The target was a DUF1937 domain-containing protein from Halodesulfovibrio, possibly a single domain of it. The site was a mostly helical surface with both nonpolar and charged side chains, and the binder was a 115-residue nanobody. All structures and outcomes here were computed, and none came from an assay.

Target sequence: MLNIYLTCPYTYSDKSICREQFDVAAQLASQVIASGELIFSPVLLGHPIILQHTSFPTTSYEEWALSAWEKIRHQAESLHSWADALLVVDLEGTSECTQVQLDIALFRKAEKPVRFVKPTHVQNQLVTLLEELKRSKLSRL

Starting nanobody: QVQLQESGGGLVQAGGSLRLSCAASGSTIRDNVVTWYRQAPGKQREWVATMYDEDQINYASSVEGRFTLSRDNAKNTVYLQMNSLKPEDTAVYYCNLIVGYTQYWGQGTQVTVSS

The predicted pose of the binder on its target:
């Protein structure tokens, strides 16, 4: 069983863009779960929490979202050691995304595999990638 | 324990240059991953560049060709040489060191580029 960390760009300042980013992450995470593996993603944890801004009417959305996202990313830091591999959702602008670059750097420093996954991957292609990662985990090389 | 101190920021005219320094204590720069980030007021933090090794350095497209990462292992310090500065480069610059699974951050140094 693999512990998968899924990283994705998340533009909390634009509600329509961040919803789209969340939806892509959720779809890929569902395929990881269906394949029998475990998943964590800061976007999947954070998006529903950030949407609760209406419960805090004296704080601007931008102020709330920034504070919440930073705390969620801080909580996510402990999951890097838990994870066996990093899956990067390959969207336009992903290579320039701060959160993605931080996650890549952490996994490469820990000598853990990093793999890029396009939103249009069919389920069979993701299953093949996960089987490759399982073989790599079982190998000492 | 592990501490990072950035320095070298300041006010400079567009087209000018600055060199930022990140001095580490409690861990070595040579054996670890060093990253520079920047943050302008009211904006999300932006990745600038990562040094995995002396010959494995990645830059954001917005700074490639203008910024150069280097290190001095004897001084345990990383340098960010910033040339052809633009007003859009105005931000607080943060040094980040990754040791194992732990990140360490400096306090930041302000860079202001006037037009």
């Amino acid at each position: 069983m693999l512990n998968i960390y899924l990283t994705c760009p998340y533009t909390y300042s634009d509600k329509s863009i961040c919803r789209e980013q969340f939806d892509v992450a959720a779809q890929l995470a569902s395929q990881v779960i269906a394949s029998g593996e475990l998943i964590f993603s800061p976007v999947l944890l954070g998006h529903p929490i950030i949407l609760q801004h209406t419960s805090f009417p004296t704080t601007s959305y931008e102020e709330w979202a920034l504070s919440a996202w930073e705390k969620i990313r801080h909580q996510a830091e402990s999951l890097h050691s838990w994870a066996d591999a990093l899956l990067v959702v390959d969207l336009e602008g992903t290579s320039e995304c701060t959160q993605v670059q931080l996650d890549i750097a952490l996994f490469r420093k820990a000598e853990k595999p990093v793999r890029f996954v396009k939103p249009t991957h069919v389920q069979n292609q993701l299953v093949t990638l996960l089987e490759e990662l399982k073989r790599s985990k079982l190998s000492r090389l | 324990q592990v501490q990072l101190q950035e320095s070298g920021g300041g006010l400079v005219q567009a087209g000018g240059s600055l060199r930022l320094s990140c001095a580490a204590s409690g861990s070595t720069i040579r054996d670890n991953v060093v990253t520079w980030y920047r943050q302008a007021p009211g904006k999300q933090r932006e990745w600038v560049a990562t040094m995995y090794d002396e010959d494995q350095i990645n830059y954001a497209s917005s700074v490639e060709g203008r910024f150069t990462l280097s290190r001095d292992n004897a001084k345990n310090t990383v340098y960010l040489q910033m040339n052809s500065l633009k007003p859009e480069d105005t931000a607080v610059y943060y040094c980040n060191l990754i040791v194992g699974y732990t990140q360490y951050w400096g306090q930041g140094t302000q860079v202001t580029v006037s037009s």

Residues were numbered sequentially along each chain, without an antibody scheme. Initially, the binder's CDR1 and CDR2 met target A105, R108 and K109, its CDR3 reached target E77, H80, L102 and L106, and its framework lay mainly against target T98. Every swap was made in the binder, on the best design so far, called the template.

## Variant 1

Y52F and D53S in CDR2 were combined with I98L in CDR3. Y52 had rested on target A105 and R108, and I98 on target A105, L106 and K109, while D53 had no lasting contact. The binder was predicted to hold the target more loosely than the template did. It had no reliable placement, so the loss could not be traced to one swap. The template was retained.

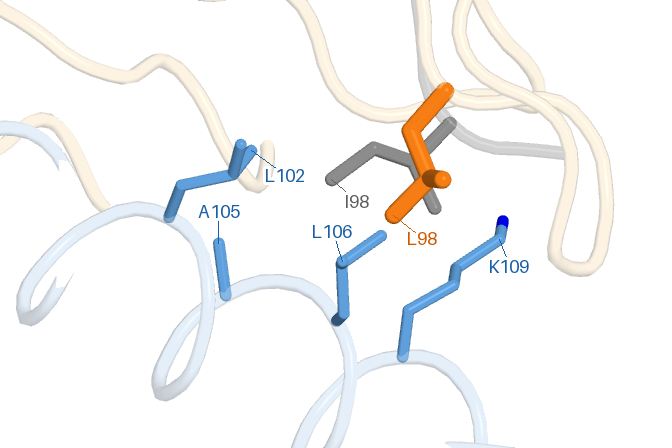
I98L near target L102, A105, L106 and K109, with the old side chain gray, the new one orange and target residues blue. These views use one predicted model apiece and draw its polar contacts as dashes; the discussion ignores those that don't recur across predictions.

## Variant 2

D31E in CDR1 accompanied Q56K and N58D in CDR2. The D31 backbone had hydrogen-bonded to target K109, Q56 had no steady partner, and N58 only grazed target R108. Predicted affinity moved upward, and all three swaps were kept. In a shifted pose, D58 formed a salt bridge with R108 and K56 bonded to the R108 backbone, while E31 merely brushed K109. Securing this arginine by both side chain and backbone plausibly outweighed the hydrogen bonds lost at binder N32 and R45, although no swap was isolated.

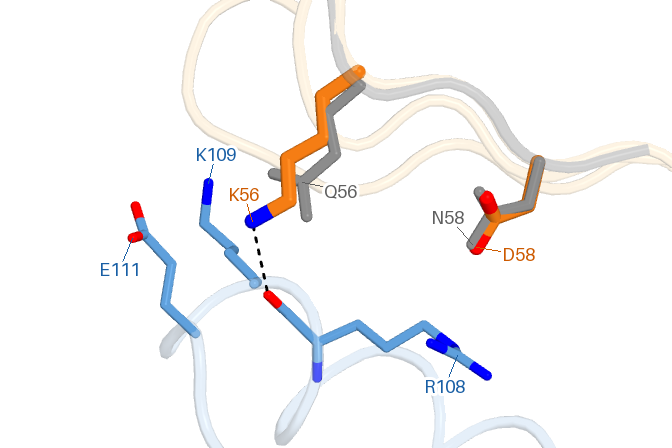
Q56K and N58D near target R108, K109 and E111, with the previous binder superposed.

## Variant 3

V33I lengthened a CDR1 side chain that had leaned on target K109. Versus the template, this variant was predicted to be the stronger binder, and it became the template. I33 reached target A105 and L106 as well as K109, and binder Y52 gained a backbone hydrogen bond with K109. The extra methylene probably filled space between these nonpolar residues and the aliphatic stem of the lysine.

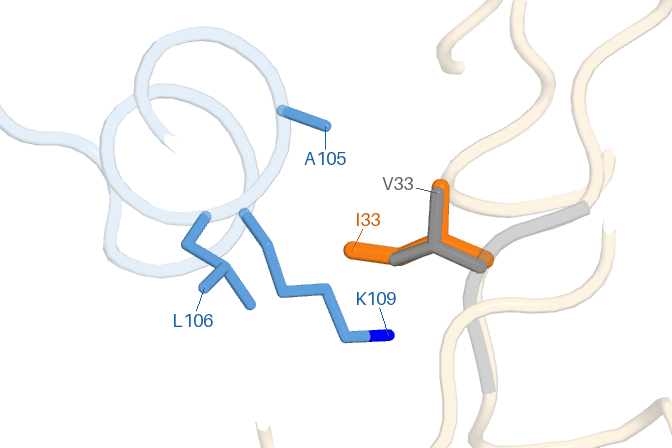
V33I beside target A105, L106 and K109.

## Variant 4

Q103L replaced a CDR3 glutamine that, in the current pose, bonded to the backbone of target T98 and touched target L102. The swap greatly weakened the modelled association and was dropped. L103 touched both residues, but a leucine side chain cannot hydrogen-bond. Binder W105 also lost contact with T98, and Y52 lost its bond with K109. The amide was probably an anchor that nonpolar contact could not replace.

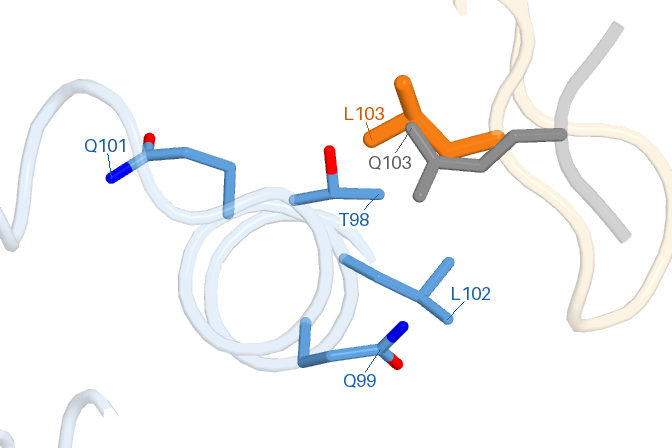
Q103L beside target T98, Q99, Q101 and L102.

## Variant 5

E31R, D58G and Y101R altered all three CDRs. E31 had skimmed target K109, and D58 had paired with target R108. Y101 had lain against target E77, H80 and L106, bonding to the E77 backbone. The binder was predicted to hold on far more loosely, and the swaps were discarded. No dependable pose emerged. Removing the salt bridge while adding positive charge near K109 may have contributed.

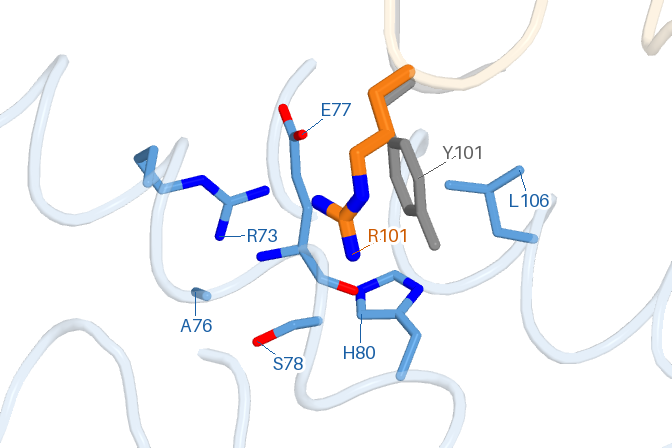
Y101R near target E77, H80 and L106, superposed on the template's pose.

## Variant 6

I33V, K56H and Y101R were tried together. I33 had covered target A105, L106 and K109, K56 had bonded to the target R108 backbone, and Y101 had sat against target E77, H80 and L106. Computed affinity fell sharply, leaving the template in place. The binding position was uncertain. Reverting to valine presumably surrendered the gain of variant 3, but the other swaps may also have mattered.

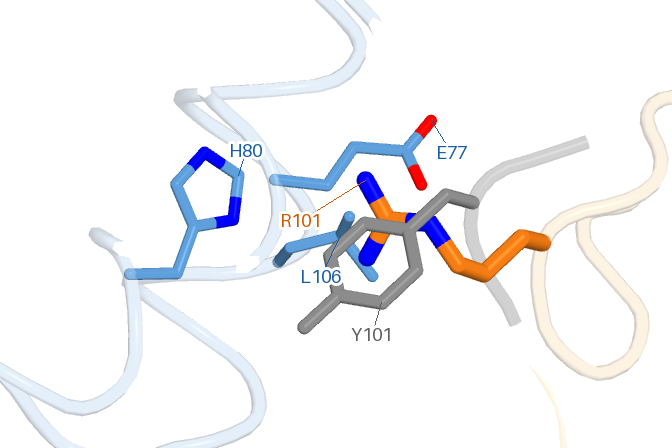
Y101R beside target E77, H80 and L106.

## Variant 7

D58H, I98L and Q103P replaced, respectively, the partner of target R108, a contact with target L102, and the link to the target T98 backbone. This variant was predicted to be much the weaker binder and was set aside. It could not be positioned with confidence. Histidine lacks the negative charge and proline the hydrogen-bonding amide, so two polar anchors were probably lost at once.

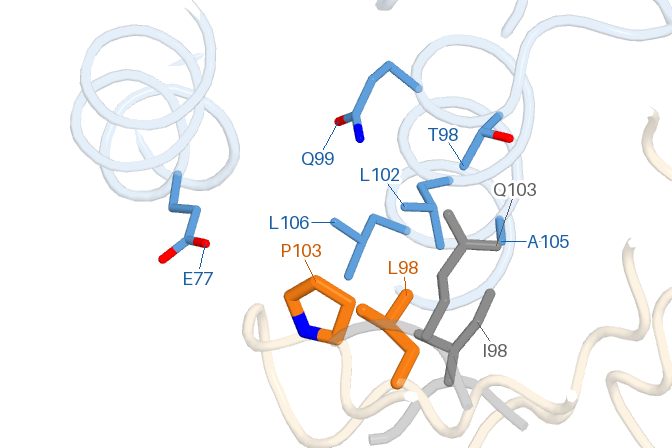
I98L and Q103P near target T98, L102, A105 and L106.

## Variant 8

Y52W enlarged the CDR2 ring that lay across target A105, R108 and K109. Relative to the template, it markedly weakened the predicted association and was not adopted. The pose shifted, with W52 meeting target S95, Q101, I104 and F116 and making a backbone hydrogen bond with R108. Binder K56 lost its bond to R108, and framework Y37 and Q44 lost contacts. The indole was probably too bulky for the original arrangement.

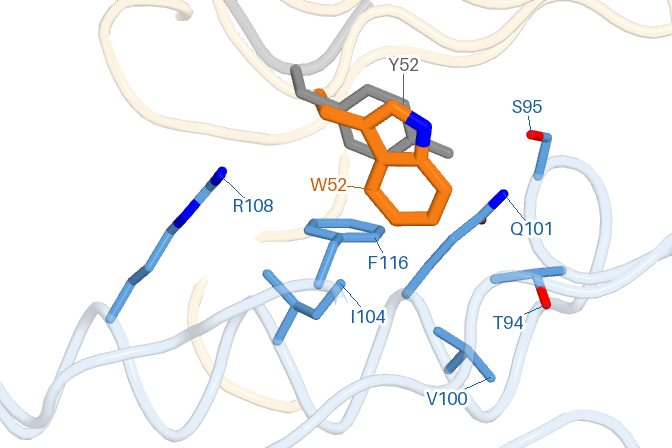
Y52W near target S95, Q101, I104, R108 and F116, with the previous binder superposed.

## Variant 9

R30S, Y52I and Y101F were combined. R30 had no persistent contact, Y52 had spanned target A105, R108 and K109, and Y101 had bonded to the target E77 backbone. The binder was predicted to hold on more tightly, and all three swaps entered the template. I52 lay along R108 and K109, F101 retained the tyrosine's packing against target E77, H80 and L106, and S30 stayed clear. Binder E31 gained a backbone bond to K109. Nonpolar side chains appeared sufficient at 52 and 101, though the credit could not be divided.

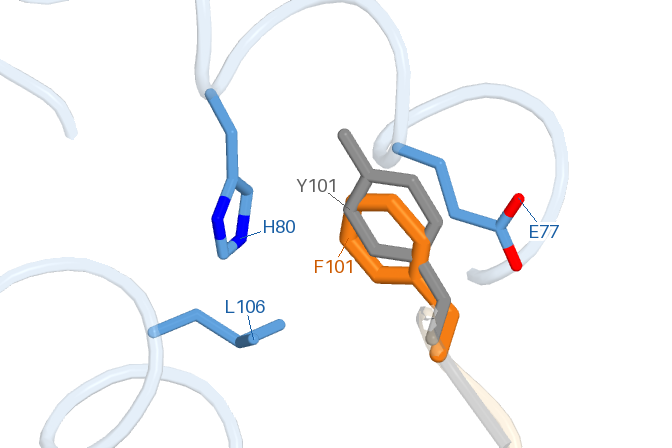
Y101F beside target E77, H80 and L106.

## Variant 10

F101R put a positive charge in place of the ring touching target E77, H80 and L106. Predicted affinity moved downward, and phenylalanine was retained. R101 touched E77 and L106 and bonded to the E77 backbone, but it missed H80 and formed no salt bridge. Binder Q103 lost its bond to target T98, and binder Y37 its contact with target Q101. In this pose, the ring probably braced CDR3 better than a flexible chain did.

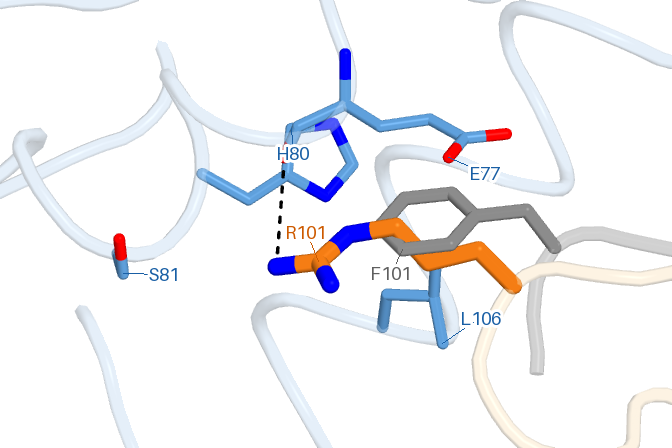
F101R beside target E77, H80, S81 and L106.

## Variant 11

I33Y, K56R and D58W enlarged three side chains. I33 had touched target A105 and K109, and D58 had paired with target R108. K56 had bonded to the R108 backbone and, in this template, formed a salt bridge with target E111. The variant was probably a far weaker binder in the model and was not kept. Its placement was unresolved, perhaps because of crowding and the missing charge at 58.

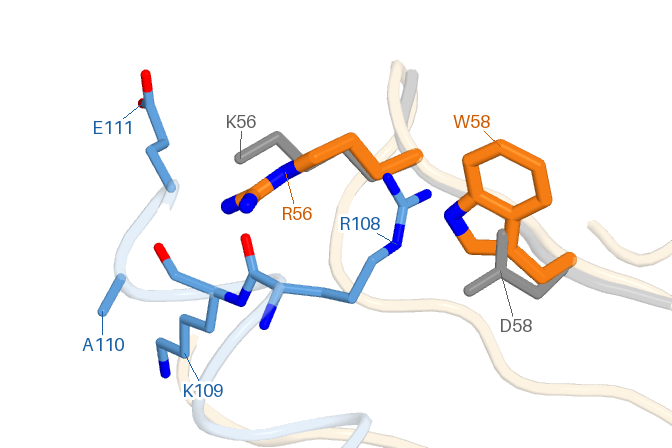
D58W and K56R near target R108, K109 and E111, superposed on the template's pose.

## Variant 12

I52L, F101T and Q103R came together. I52 had flanked target R108 and K109, F101 had covered target E77, H80 and L106, and Q103 had bonded to target T98. The swaps severely weakened the computed association and were abandoned. No trustworthy complex was obtained. Losing both the ring and the amide from CDR3 was a plausible cause, leaving the effect of L52 unknown.

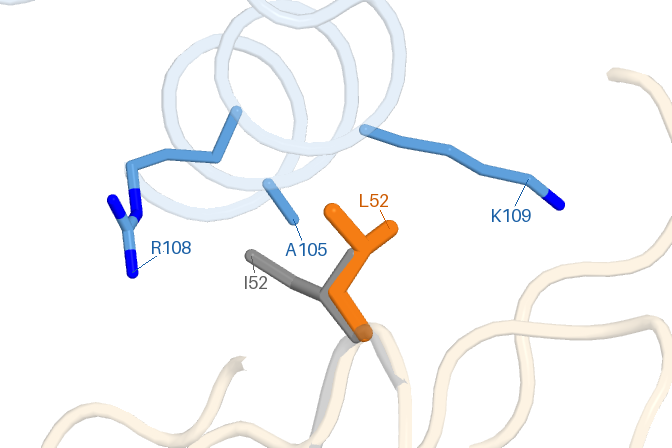
I52L near target A105, R108 and K109, superposed on the template's pose.

## Variant 13

D58Q, F101Y and Q103L changed the residues facing target R108, H80 and T98, respectively. The binder was expected to hold on much more loosely, so the template stood. The prediction did not settle on a pose. Y101 had served in earlier templates, so suspicion fell on L103, already unfavorable alone, and on the neutralized position 58.

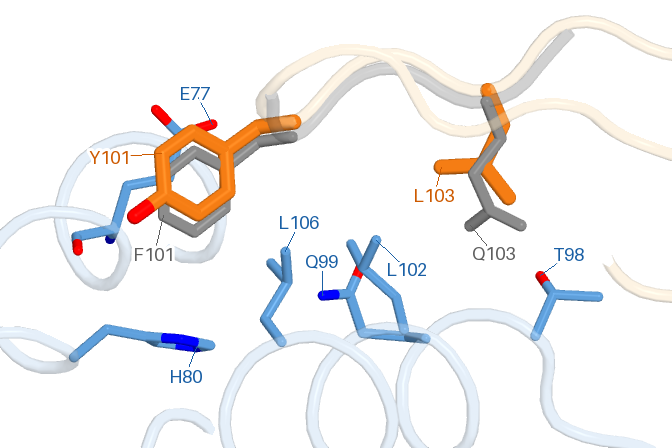
F101Y and Q103L near target E77, H80, T98 and L102, superposed on the template's pose.

## Variant 14

I33E, I52T and F101L replaced the two isoleucines around target K109 and the ring against target H80. Modelled affinity dropped steeply, and none of the swaps was carried forward. The binder's position was poorly defined. Although glutamate could in principle pair with K109, making 33 and 52 polar probably eroded nonpolar packing, and the loss of the ring may have added to the cost.

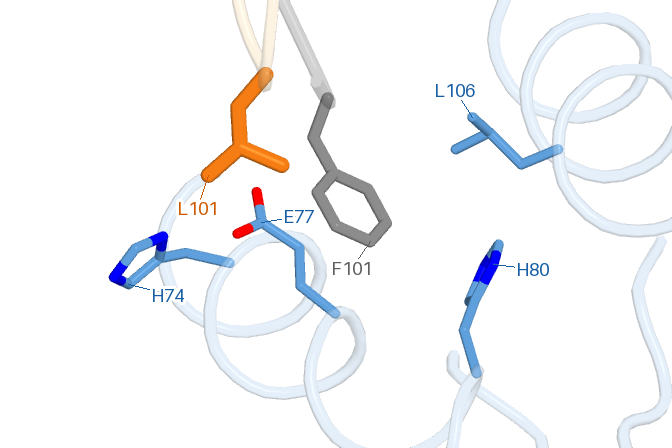
F101L near target H74, E77, H80 and L106, superposed on the template's pose.

## Variant 15

F101I exchanged the ring on target E77, H80 and L106 for a branched aliphatic group. The variant was predicted to be the weaker binder, and the template was unchanged. I101 touched target H74 and E77 but left H80 and L106. As in variant 10, binder Y37 lost a contact and Q103 its hydrogen bond. Hydrophobicity alone seemed insufficient without the ring's breadth.

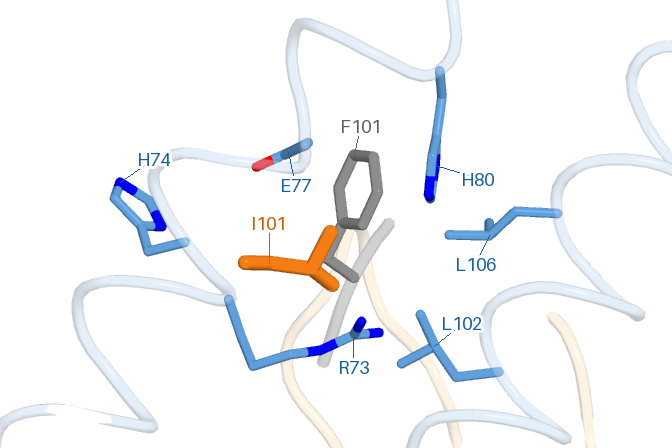
F101I near target H74, E77, H80 and L106.

## Variant 16

I52V shortened the side chain lying along target R108 and K109. It left the predicted association essentially unaltered, and isoleucine stayed. V52 kept both contacts and added target A105, while binder I33 regained target L106. Either beta-branched hydrophobic residue appeared to fit here.

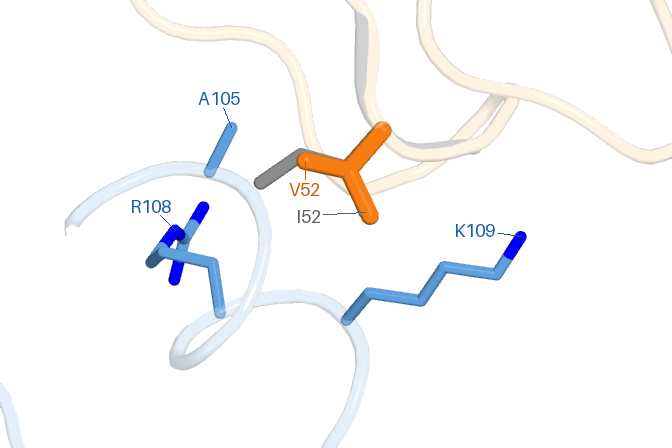
I52V beside target A105, R108 and K109.

## Variant 17

E31W, I98M and F101R were combined. The E31 backbone had bonded to target K109, I98 had touched target L102, and F101 had covered target E77, H80 and L106. The binder was predicted to hold on about as tightly as the template, which was retained. In a shifted pose, R101 formed a salt bridge with E77, M98 spread over target Q101, L102 and A105, and W31 scarcely met target R108. Binder I33 moved from A105 and K109 to target Q101 and I104. The rearrangement may have offset the cost that R101 carried alone.

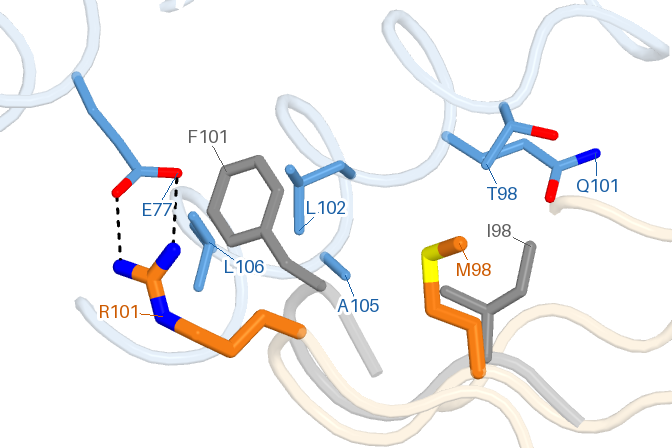
F101R and I98M near target E77, Q101, L102, A105 and L106, with the previous binder superposed.

## Variant 18

I33L, D58T and G100A were tried together. I33 had touched target A105 and K109, D58 had paired with target R108, and G100 had lightly contacted target L106. Predicted affinity fell substantially, and the template remained. No credible pose was found. Loss of the salt bridge was a likely contributor, although the other swaps were not tested separately.

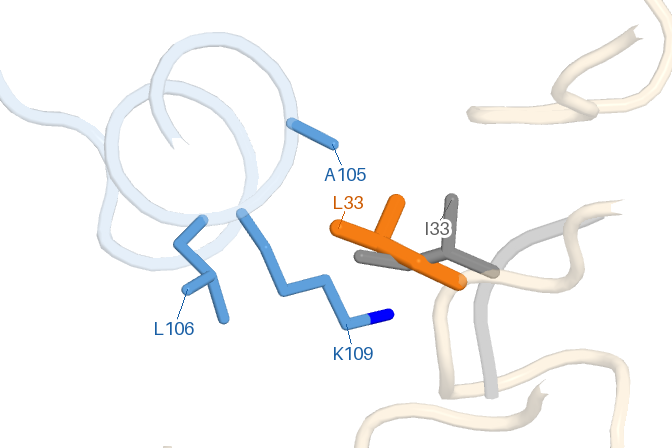
I33L beside target A105, L106 and K109.

## Final design and target preferences

The best design was variant 9, carrying R30S, D31E, V33I, Y52I, Q56K, N58D and Y101F. It was predicted to bind far more strongly than the starting nanobody, with a confidently modelled interface.

Final nanobody: QVQLQESGGGLVQAGGSLRLSCAASGSTISENIVTWYRQAPGKQREWVATMIDEDKIDYASSVEGRFTLSRDNAKNTVYLQMNSLKPEDTAVYYCNLIVGFTQYWGQGTQVTVSS

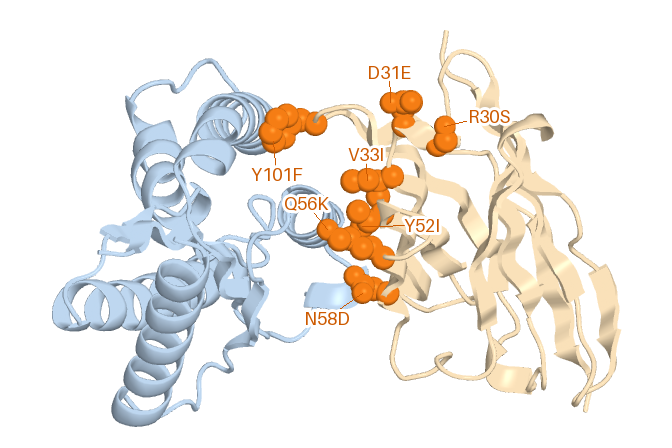
The final complex, with the target pale blue, the binder pale orange and side chains differing from the start as orange spheres.

The predictions favored complementary charges on binder CDR2, with D58 against target R108 and K56 reaching the R108 backbone and target E111. Every replacement of D58 fared badly, though always alongside other swaps. Around target A105, R108 and K109, they favored compact, branched hydrophobic residues: isoleucine at binder 33 and isoleucine or valine at 52.

In binder CDR3, they favored an aromatic ring at 101 across target E77, H80 and L106, and glutamine at 103 to bond with the target T98 backbone. Binder I98 covered target L102, while framework Y37, Q44, W47 and W105 supported the contact with target S95, E96, T98 and Q101.

The clearest swaps to avoid were tryptophan at binder 52, leucine at 103, and isoleucine or arginine at 101. Arginine there broke even only with accompanying swaps and a different pose.